# Mutating an antibody Fv against a TNase-like protein

The target is a TNase-like domain-containing protein from Alphaproteobacteria.

Target sequence: MVLRIIYISLLLTTYVSADIKIRKQNDLYCYDGDTCYVTYKGKNDKVRLLELDTPEISNPKCEQEYALGIDARNFVNNLISEGVSIKFKTEYNRDFFGRILSYIIVDGENVSKKMVSNGLGVIYDRSNKKDWCE

Starting Fv, numbered sequentially along each chain: VH: EVQLQQSGAELVKPGASVKLSCKASGYTFTDYVMHWVKQRPGQGLEWIGLIDPESGFTYYNEKFKTRATLTVDKSSSTAYMQLSSLTSEDSAVYYCARSDPFTPNEYFDVWGTGTTVTVSS VL: QIVLTQSPALMAASPGEKVTITCSVSSSVSTSSLHWYQQKSETSPKPWIYGTSNLASGVPIRFSGSGSGTSYSLTISSLEAEDAATYYCQQYYKLPSTFGGGTKLEIK

Predicted complex (target, then binder):
């Protein structure tokens, strides 16, 4: 009886839907437009935003890409800092680099969609990479 | 101990070029972005641009883009700024400063010792 | 580009007084991208407050920072003689990064 209740609870967490209260500036922040650090219950992890590719900050192809990368990072961090409700939607999958693949939902809005609609990212497509220098 | 040691004072004539150095020690040189900042006597601070020592990527303030060149030598952990076509308005103290690219704020957590450049005829 | 206007440009205050220095920004920036530096005569600037409210290493707790959007401030709760310096705000929100004109704080 108890084991079935616990198991059903765990099955309902195939996606993480939790309101994360930002207690400190560093509990959730993105160091570029599509990659973030999170601290949750004393554990640090990296999150890669699903369905999003943003201009590169670390190895950009041109000055425009770098500047747009700074803009994208600022935008996503502003959404996080101004948000009341922050939820992760993930199946606990990790990429090759060990990052959690997740959506971030701020006040009911998908961050990846908001970034794309503001011209600060594109839908990630493994076959086509956007050239931010054109 | 993290240090940015800059080259000594320069006295140069108008129209000349100068190449300033900034030697890093006490940290992994390629893990931080290097910035350059100008300070004219009695005045504020003006950002010139940055270089990523890992890739050699540069970004310049448009005001300086035609006359400033940022480079690095990874083997000596040294950043350089060359400034050409000098005028009296280039008389200033020039600082290097580093930032951590893996933070959202990128504040300049270590500053160099400064190099005074004096342009006079 | 984003212009930072500091006020006052020059001030004097007595030890023990509360001091507030302001930085007005021409367009809204994030709190994570607004920083303060202290510079004493003949020395390099030092990081002082980063991300609006975080004290850099070694900065006394009498210092604090606050603000959002276009209005930011640095406060010293009880001025000490060693606090005499020029203070600069910086934005690293949109390139090119820019600094305020500075506030020179003197001891009466």
């Amino acid at each position: 009886m108890v084991l079935r209740i616990i198991y059903i609870s765990l099955l309902l967490t195939t996606y993480v839907s939790a309101d994360i209260k930002i207690r400190k500036q560093n509990d959730l922040y993105c160091y570029d437009g599509d990659t973030c650090y999170v601290t949750y219950k004393g554990k640090n992890d990296k999150v890669r935003l699903l369905e999003l590719d943003t201009p590169e900050i670390s190895n950009p192809k041109c000055e425009q890409e770098y500047a747009l990368g700074i803009d994208a990072r600022n935008f996503v961090n502003n959404l996080i800092s101004e948000g009341v409700s922050i939820k992760f939607k993930t199946e606990y999958n990790r990429d090759f680099f060990g990052r959690i693949l997740s959506y971030i939902i701020v006040d009911g809005e998908n961050v990846s969609k908001k970034m794309v609609s503001n011209g600060l990212g594109v839908i990630y497509d493994r076959s086509n990479k956007k050239d931010w220098c054109e | 101990e993290v240090q940015l040691q800059q080259s000594g004072a320069e006295l140069v004539k108008p129209g000349a070029s100068v190449k300033l150095s900034c030697k890093a020690s006490g940290y992994t040189f390629t893990d931080y972005v290097m910035h350059w900042v100008k300070q004219r006597p009695g005045q504020g601070l003006e950002w010139i641009g940055l270089i990523d020592p890992e890739s050699g990527f540069t970004y310049y303030n448009e005001k300086f883009k035609t006359r400033a060149t940022l480079t690095v030598d990874k083997s000596s952990s040294t950043a350089y700024m060359q400034l050409s076509s000098l005028t009296s308005e280039d008389s200033a103290v020039y600082y290097c400063a580093r930032s951590d690219p893996f933070t959202p704020n990128e504040y300049f957590d270590v500053w160099g010792t400064g190099t005074t450049v004096t342009v006079s005829s | 580009q984003i212009v930072l206007t500091q006020s006052p440009a020059l001030m004097a205050a007595s030890p023990g007084e509360k001091v507030t220095i302001t930085c007005s920004v021409s367009s809204s920036v994030s709190t994570s991208s607004l920083h303060w530096y202290q510079q004493k005569s003949e020395t390099s600037p030092k990081p002082w407050i980063y991300g609006t409210s975080n004290l850099a290493s070694g900065v006394p707790i009498r210092f604090s920072g606050s603000g959002s959007g276009t209005s930011y401030s640095l406060t010293i709760s009880s001025l000490e003689a060693e606090d005499a310096a020029t203070y600069y705000c910086q934005q690293y929100y949109k390139l090119p990064s820019t600094f305020g004109g500075g506030t020179k704080l003197e001891i009466k």

All structures and binding outcomes here are computed predictions, and none has been measured.

## 1. Heavy-chain Y59H

Tyr59 in CDR-H2 packs against the target's helical residues Glu63, Tyr66 and Ala67. With histidine in its place, the modelled interface deteriorates sharply. No reliable pose emerges, perhaps because the smaller, more polar ring covers this patch poorly.

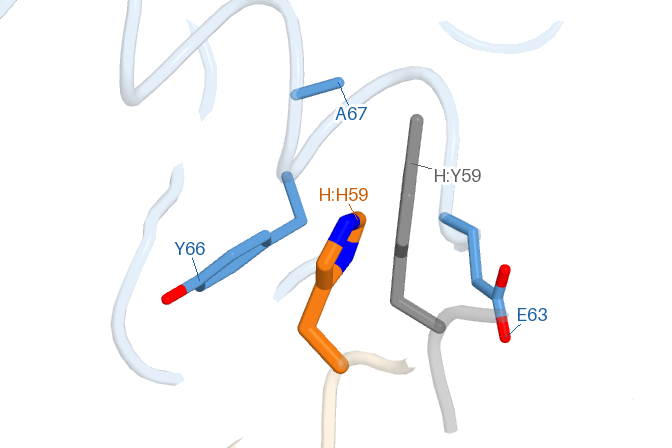
Heavy-chain Y59H, with the old side chain in gray, the new one in orange and target Glu63, Tyr66 and Ala67 in blue. Each close-up shows one of several predicted models, with close polar atoms joined by dashes; the text follows the consensus of the predictions, so the two can differ.

## 2. Light-chain S30E

Ser30 in CDR-L1 only grazes target Asn78. The glutamate mutant is a far poorer predicted binder and cannot be placed on the target with confidence. So light a contact does not explain the loss, though added length or negative charge may be unwelcome here.

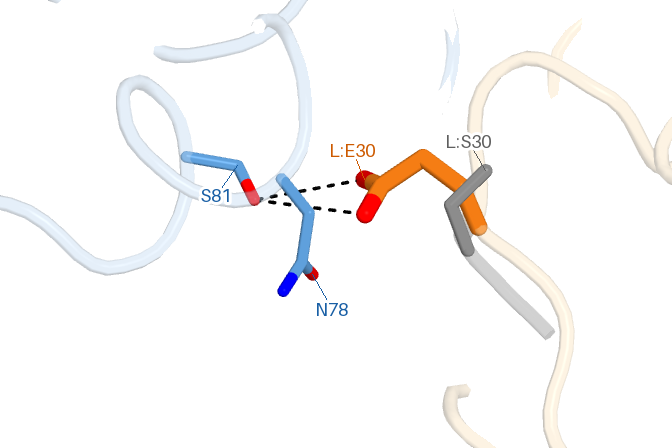
Light-chain S30E near target Asn78 and Ser81.

## 3. Light-chain S32R

Ser32, also in CDR-L1, makes faint contact with target Gln25. Arginine here is predicted to improve binding, and the mutant becomes the working design. Arg32 packs against target Asn77, suggesting that its long side chain reaches a surface that serine cannot.

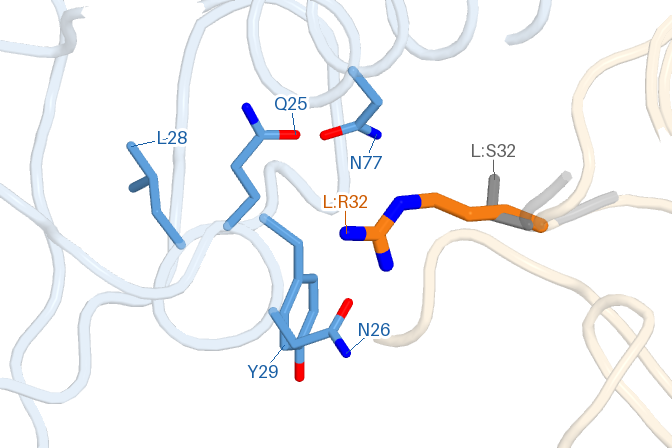
Light-chain S32R with target Gln25, Asn26, Leu28, Tyr29 and Asn77.

## 4. Heavy-chain S55K

Ser55 in CDR-H2 brushes Asn59 in a target loop. Lysine leaves predicted binding about the same, so the working design keeps serine. Lys55 touches Asn59 just as lightly, and its charge apparently finds no partner at this edge of the interface.

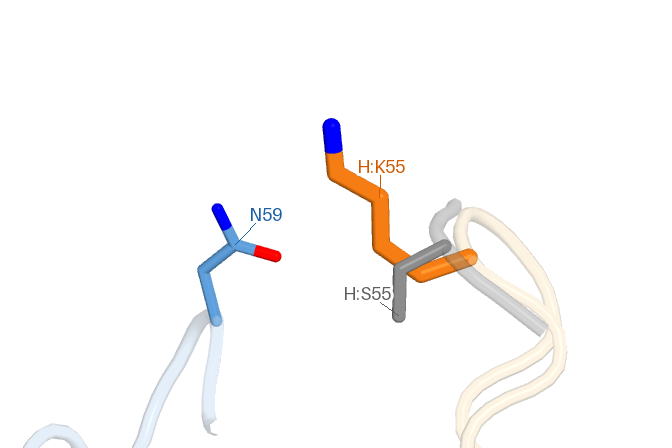
Heavy-chain S55K beside target Asn59.

## 5. Light-chain Y92T

Tyr92 in CDR-L3 hydrogen-bonds to target Tyr66. The modelled interface deteriorates with threonine, and the mutation is dropped. Thr92 holds no steady target contact, probably because its hydroxyl sits too close to the backbone to reach. Heavy-chain Thr103 gains a backbone hydrogen bond to target Tyr29, while heavy-chain Glu106 stops packing against target Arg73.

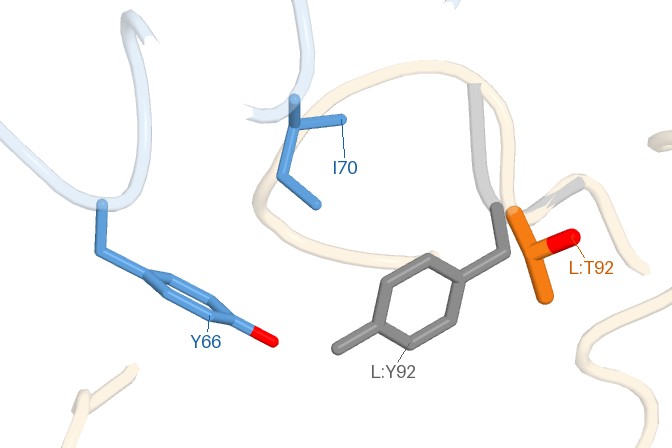
Light-chain Y92T with target Tyr66 and Ile70.

## 6. Heavy-chain P101F

Pro101 in CDR-H3 lightly touches target Tyr31 and Arg73. Phenylalanine is predicted to impair binding severely, so proline stays. The loss comes even though Phe101 packs against target Ile57 and Ser58. The loop may depend on proline's compact ring and restricted backbone more than it benefits from extra contact.

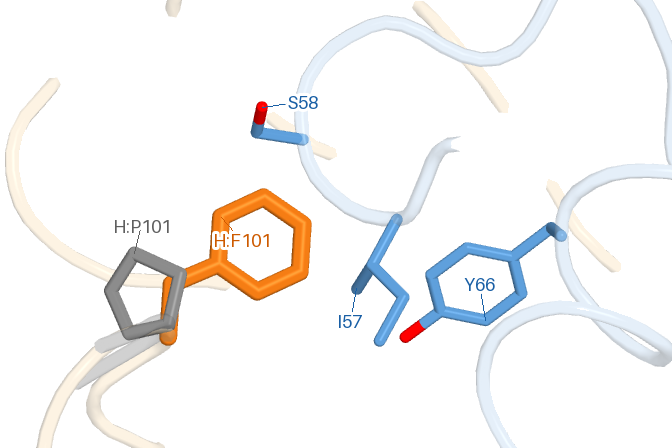
Heavy-chain P101F with target Ile57, Ser58 and Tyr66.

## 7. Light-chain K94A

Lys94 in CDR-L3 forms a salt bridge with target Asp71. The alanine mutant is a much poorer predicted binder and is set aside. Ala94 makes no lasting contact, and the missing charge pair is the likely cause. Target Tyr29 picks up a backbone hydrogen bond from heavy-chain Pro104 and packing from light-chain Arg32, but these do not compensate. Heavy-chain Glu106 also loses its packing against target Arg73.

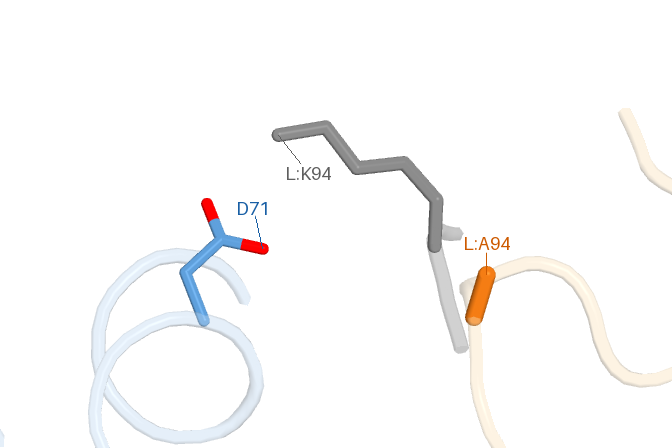
Light-chain K94A opposite target Asp71.

## 8. Heavy-chain F102Y

Phe102 in CDR-H3 rests against Tyr31 on a target strand. With tyrosine, predicted binding is essentially unchanged, and the working design stays as it is. Tyr102 keeps the same packing, so the hydroxyl seems to add little. A new backbone hydrogen bond between heavy-chain Pro101 and target Arg73 brings no evident gain.

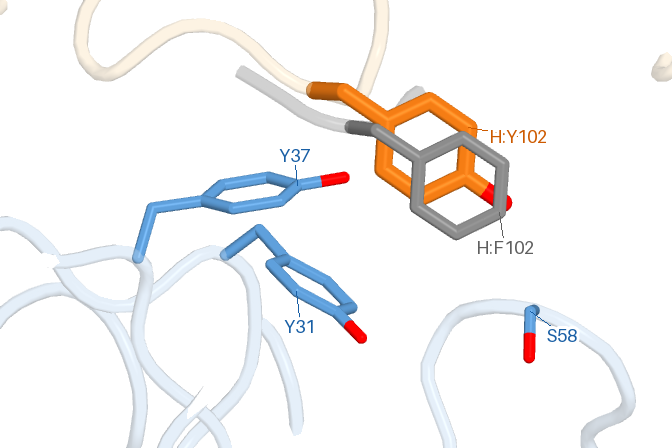
Heavy-chain F102Y with target Tyr31, Tyr37 and Ser58.

## 9. Light-chain Y93L

Tyr93 in CDR-L3 packs against target Asn74, makes a backbone hydrogen bond to it and also hydrogen-bonds to target Asn78. Leucine makes the modelled interface deteriorate badly, and tyrosine is retained. The mutant has no dependable pose. Leucine lacks both the flat ring and the hydroxyl, which probably suit these amide side chains.

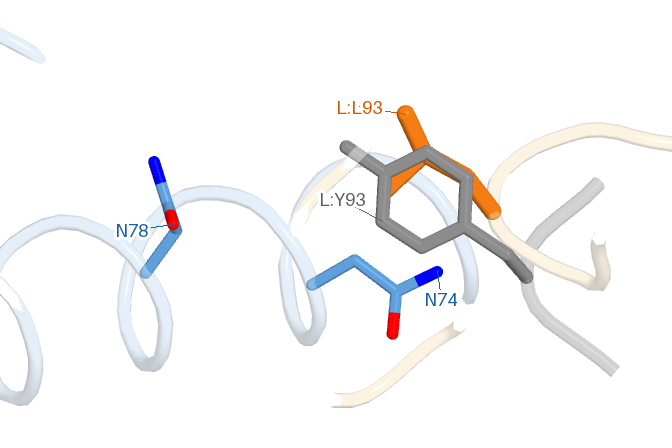
Light-chain Y93L with target Asn74 and Asn78.

## 10. Heavy-chain F102K

This mutation replaces the Phe102 ring, which packs against target Tyr31, with a flexible, charged side chain. The mutant is a better predicted binder and becomes the working design, now carrying light-chain S32R and heavy-chain F102K. Lys102 only skims target Tyr29, Tyr31 and Tyr37, so the contacts do not explain the gain. An amine may suit this partly exposed aromatic patch better than either ring tried.

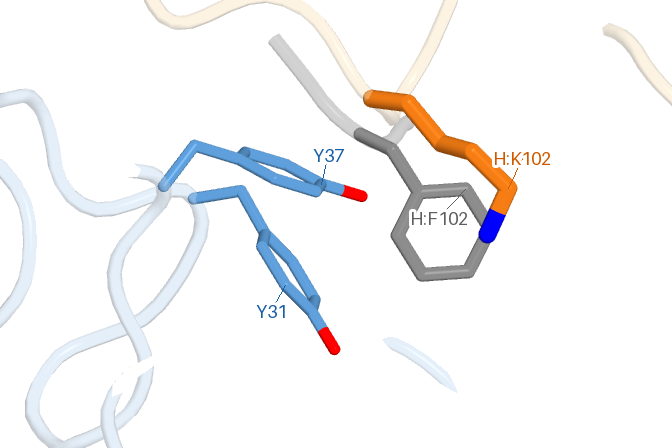
Heavy-chain F102K with target Tyr31 and Tyr37.

## 11. Heavy-chain L50V

Leu50 in CDR-H2 packs against target Tyr66. Valine makes little difference to the modelled interface and is not carried forward. Val50 still meets Tyr66, suggesting that either aliphatic side chain can support the ring.

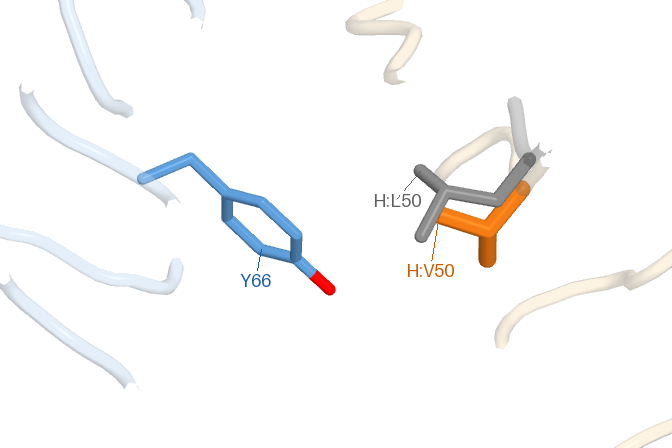
Heavy-chain L50V against target Tyr66.

## 12. Heavy-chain Y59F

This mutation removes only the hydroxyl from Tyr59, the residue lying against target Glu63, Tyr66 and Ala67. Predicted binding holds about level, and the working design keeps tyrosine. Phe59 still packs against Glu63 and Tyr66, though not Ala67. Together with the histidine mutant, this suggests that the six-membered hydrophobic ring matters and the hydroxyl is dispensable.

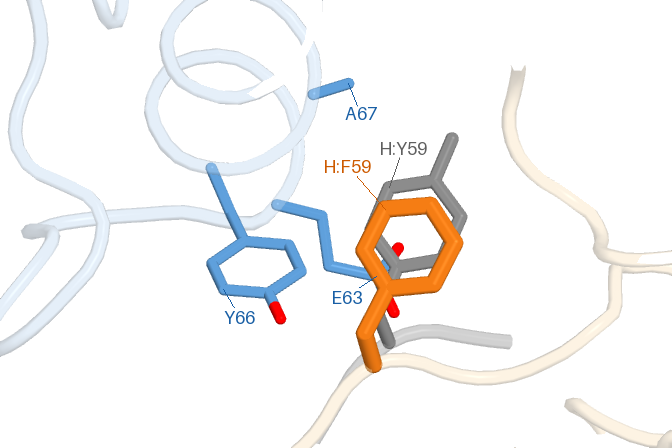
Heavy-chain Y59F with target Glu63, Tyr66 and Ala67.

## 13. Heavy-chain P104G

Pro104 in CDR-H3 packs against target Tyr29. With glycine the modelled interface improves, and the mutation joins the working design. Gly104 makes a backbone hydrogen bond to target Arg73. Light-chain Arg32 now packs against Tyr29 and light-chain Tyr92 recovers its hydrogen bond to target Tyr66, while heavy-chain Glu106 gives up its packing on Arg73. Removing the proline ring may let the loop settle differently and leave room for Arg32.

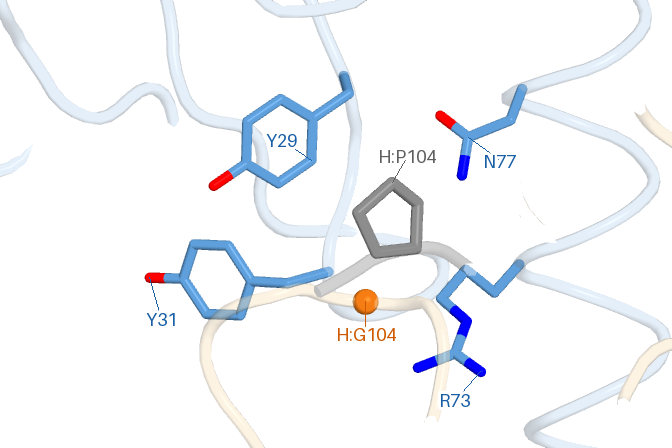
Heavy-chain P104G with target Tyr29, Tyr31, Arg73 and Asn77.

## 14. Heavy-chain P101Q

In the working design, Pro101 just brushes target Tyr31 and Ser58. Glutamine is predicted to impair binding greatly and is not adopted. No convincing pose is found. Since both a polar and an aromatic replacement fare badly, proline probably serves to shape CDR-H3.

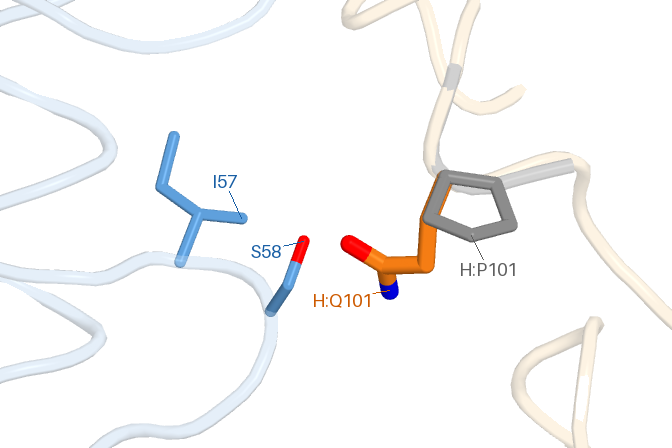
Heavy-chain P101Q, overlaid on the working design's pose, with target Ile57 and Ser58.

## The final design

The best design combines light-chain S32R with heavy-chain F102K/P104G. It is a far better predicted binder than the starting Fv, and its interface is modelled with confidence.

Final sequence: VH: EVQLQQSGAELVKPGASVKLSCKASGYTFTDYVMHWVKQRPGQGLEWIGLIDPESGFTYYNEKFKTRATLTVDKSSSTAYMQLSSLTSEDSAVYYCARSDPKTGNEYFDVWGTGTTVTVSS VL: QIVLTQSPALMAASPGEKVTITCSVSSSVSTRSLHWYQQKSETSPKPWIYGTSNLASGVPIRFSGSGSGTSYSLTISSLEAEDAATYYCQQYYKLPSTFGGGTKLEIK

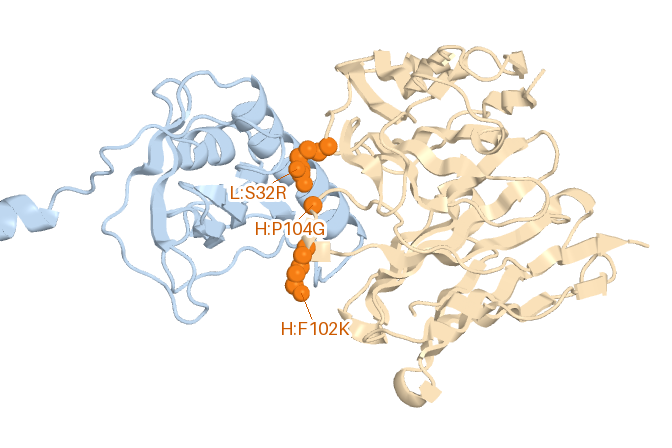
The final complex, with the target in pale blue, the binder in pale orange and the side chains that differ from the start as orange spheres.

## What the predictions favor

The predictions favor hydrophobic packing around target Tyr66: tyrosine or phenylalanine at heavy-chain 59, and leucine or valine at heavy-chain 50. Heavy-chain Phe57 and light-chain Leu95 also pack there but are untested. So are the salt bridges from heavy-chain Lys65 to target Glu63 and from heavy-chain Glu106 to target Arg73.

CDR-L3 does best with long side chains that offer polar partners: Tyr92 for target Tyr66, Tyr93 for target Asn74 and Asn78, and Lys94 for target Asp71. Arginine is favored at light-chain 32, where it ends up packing against target Gln25, Tyr29 and Asn77 and hydrogen-bonding to Asn26. In CDR-H3, the preferred residues are proline at 101, lysine at 102 and glycine at 104, whose backbone meets target Arg73.

The models argue against shortening those CDR-L3 side chains, replacing heavy-chain Pro101, or placing histidine at heavy-chain 59 or glutamate at light-chain 30. A residue with little target contact is not necessarily free to change.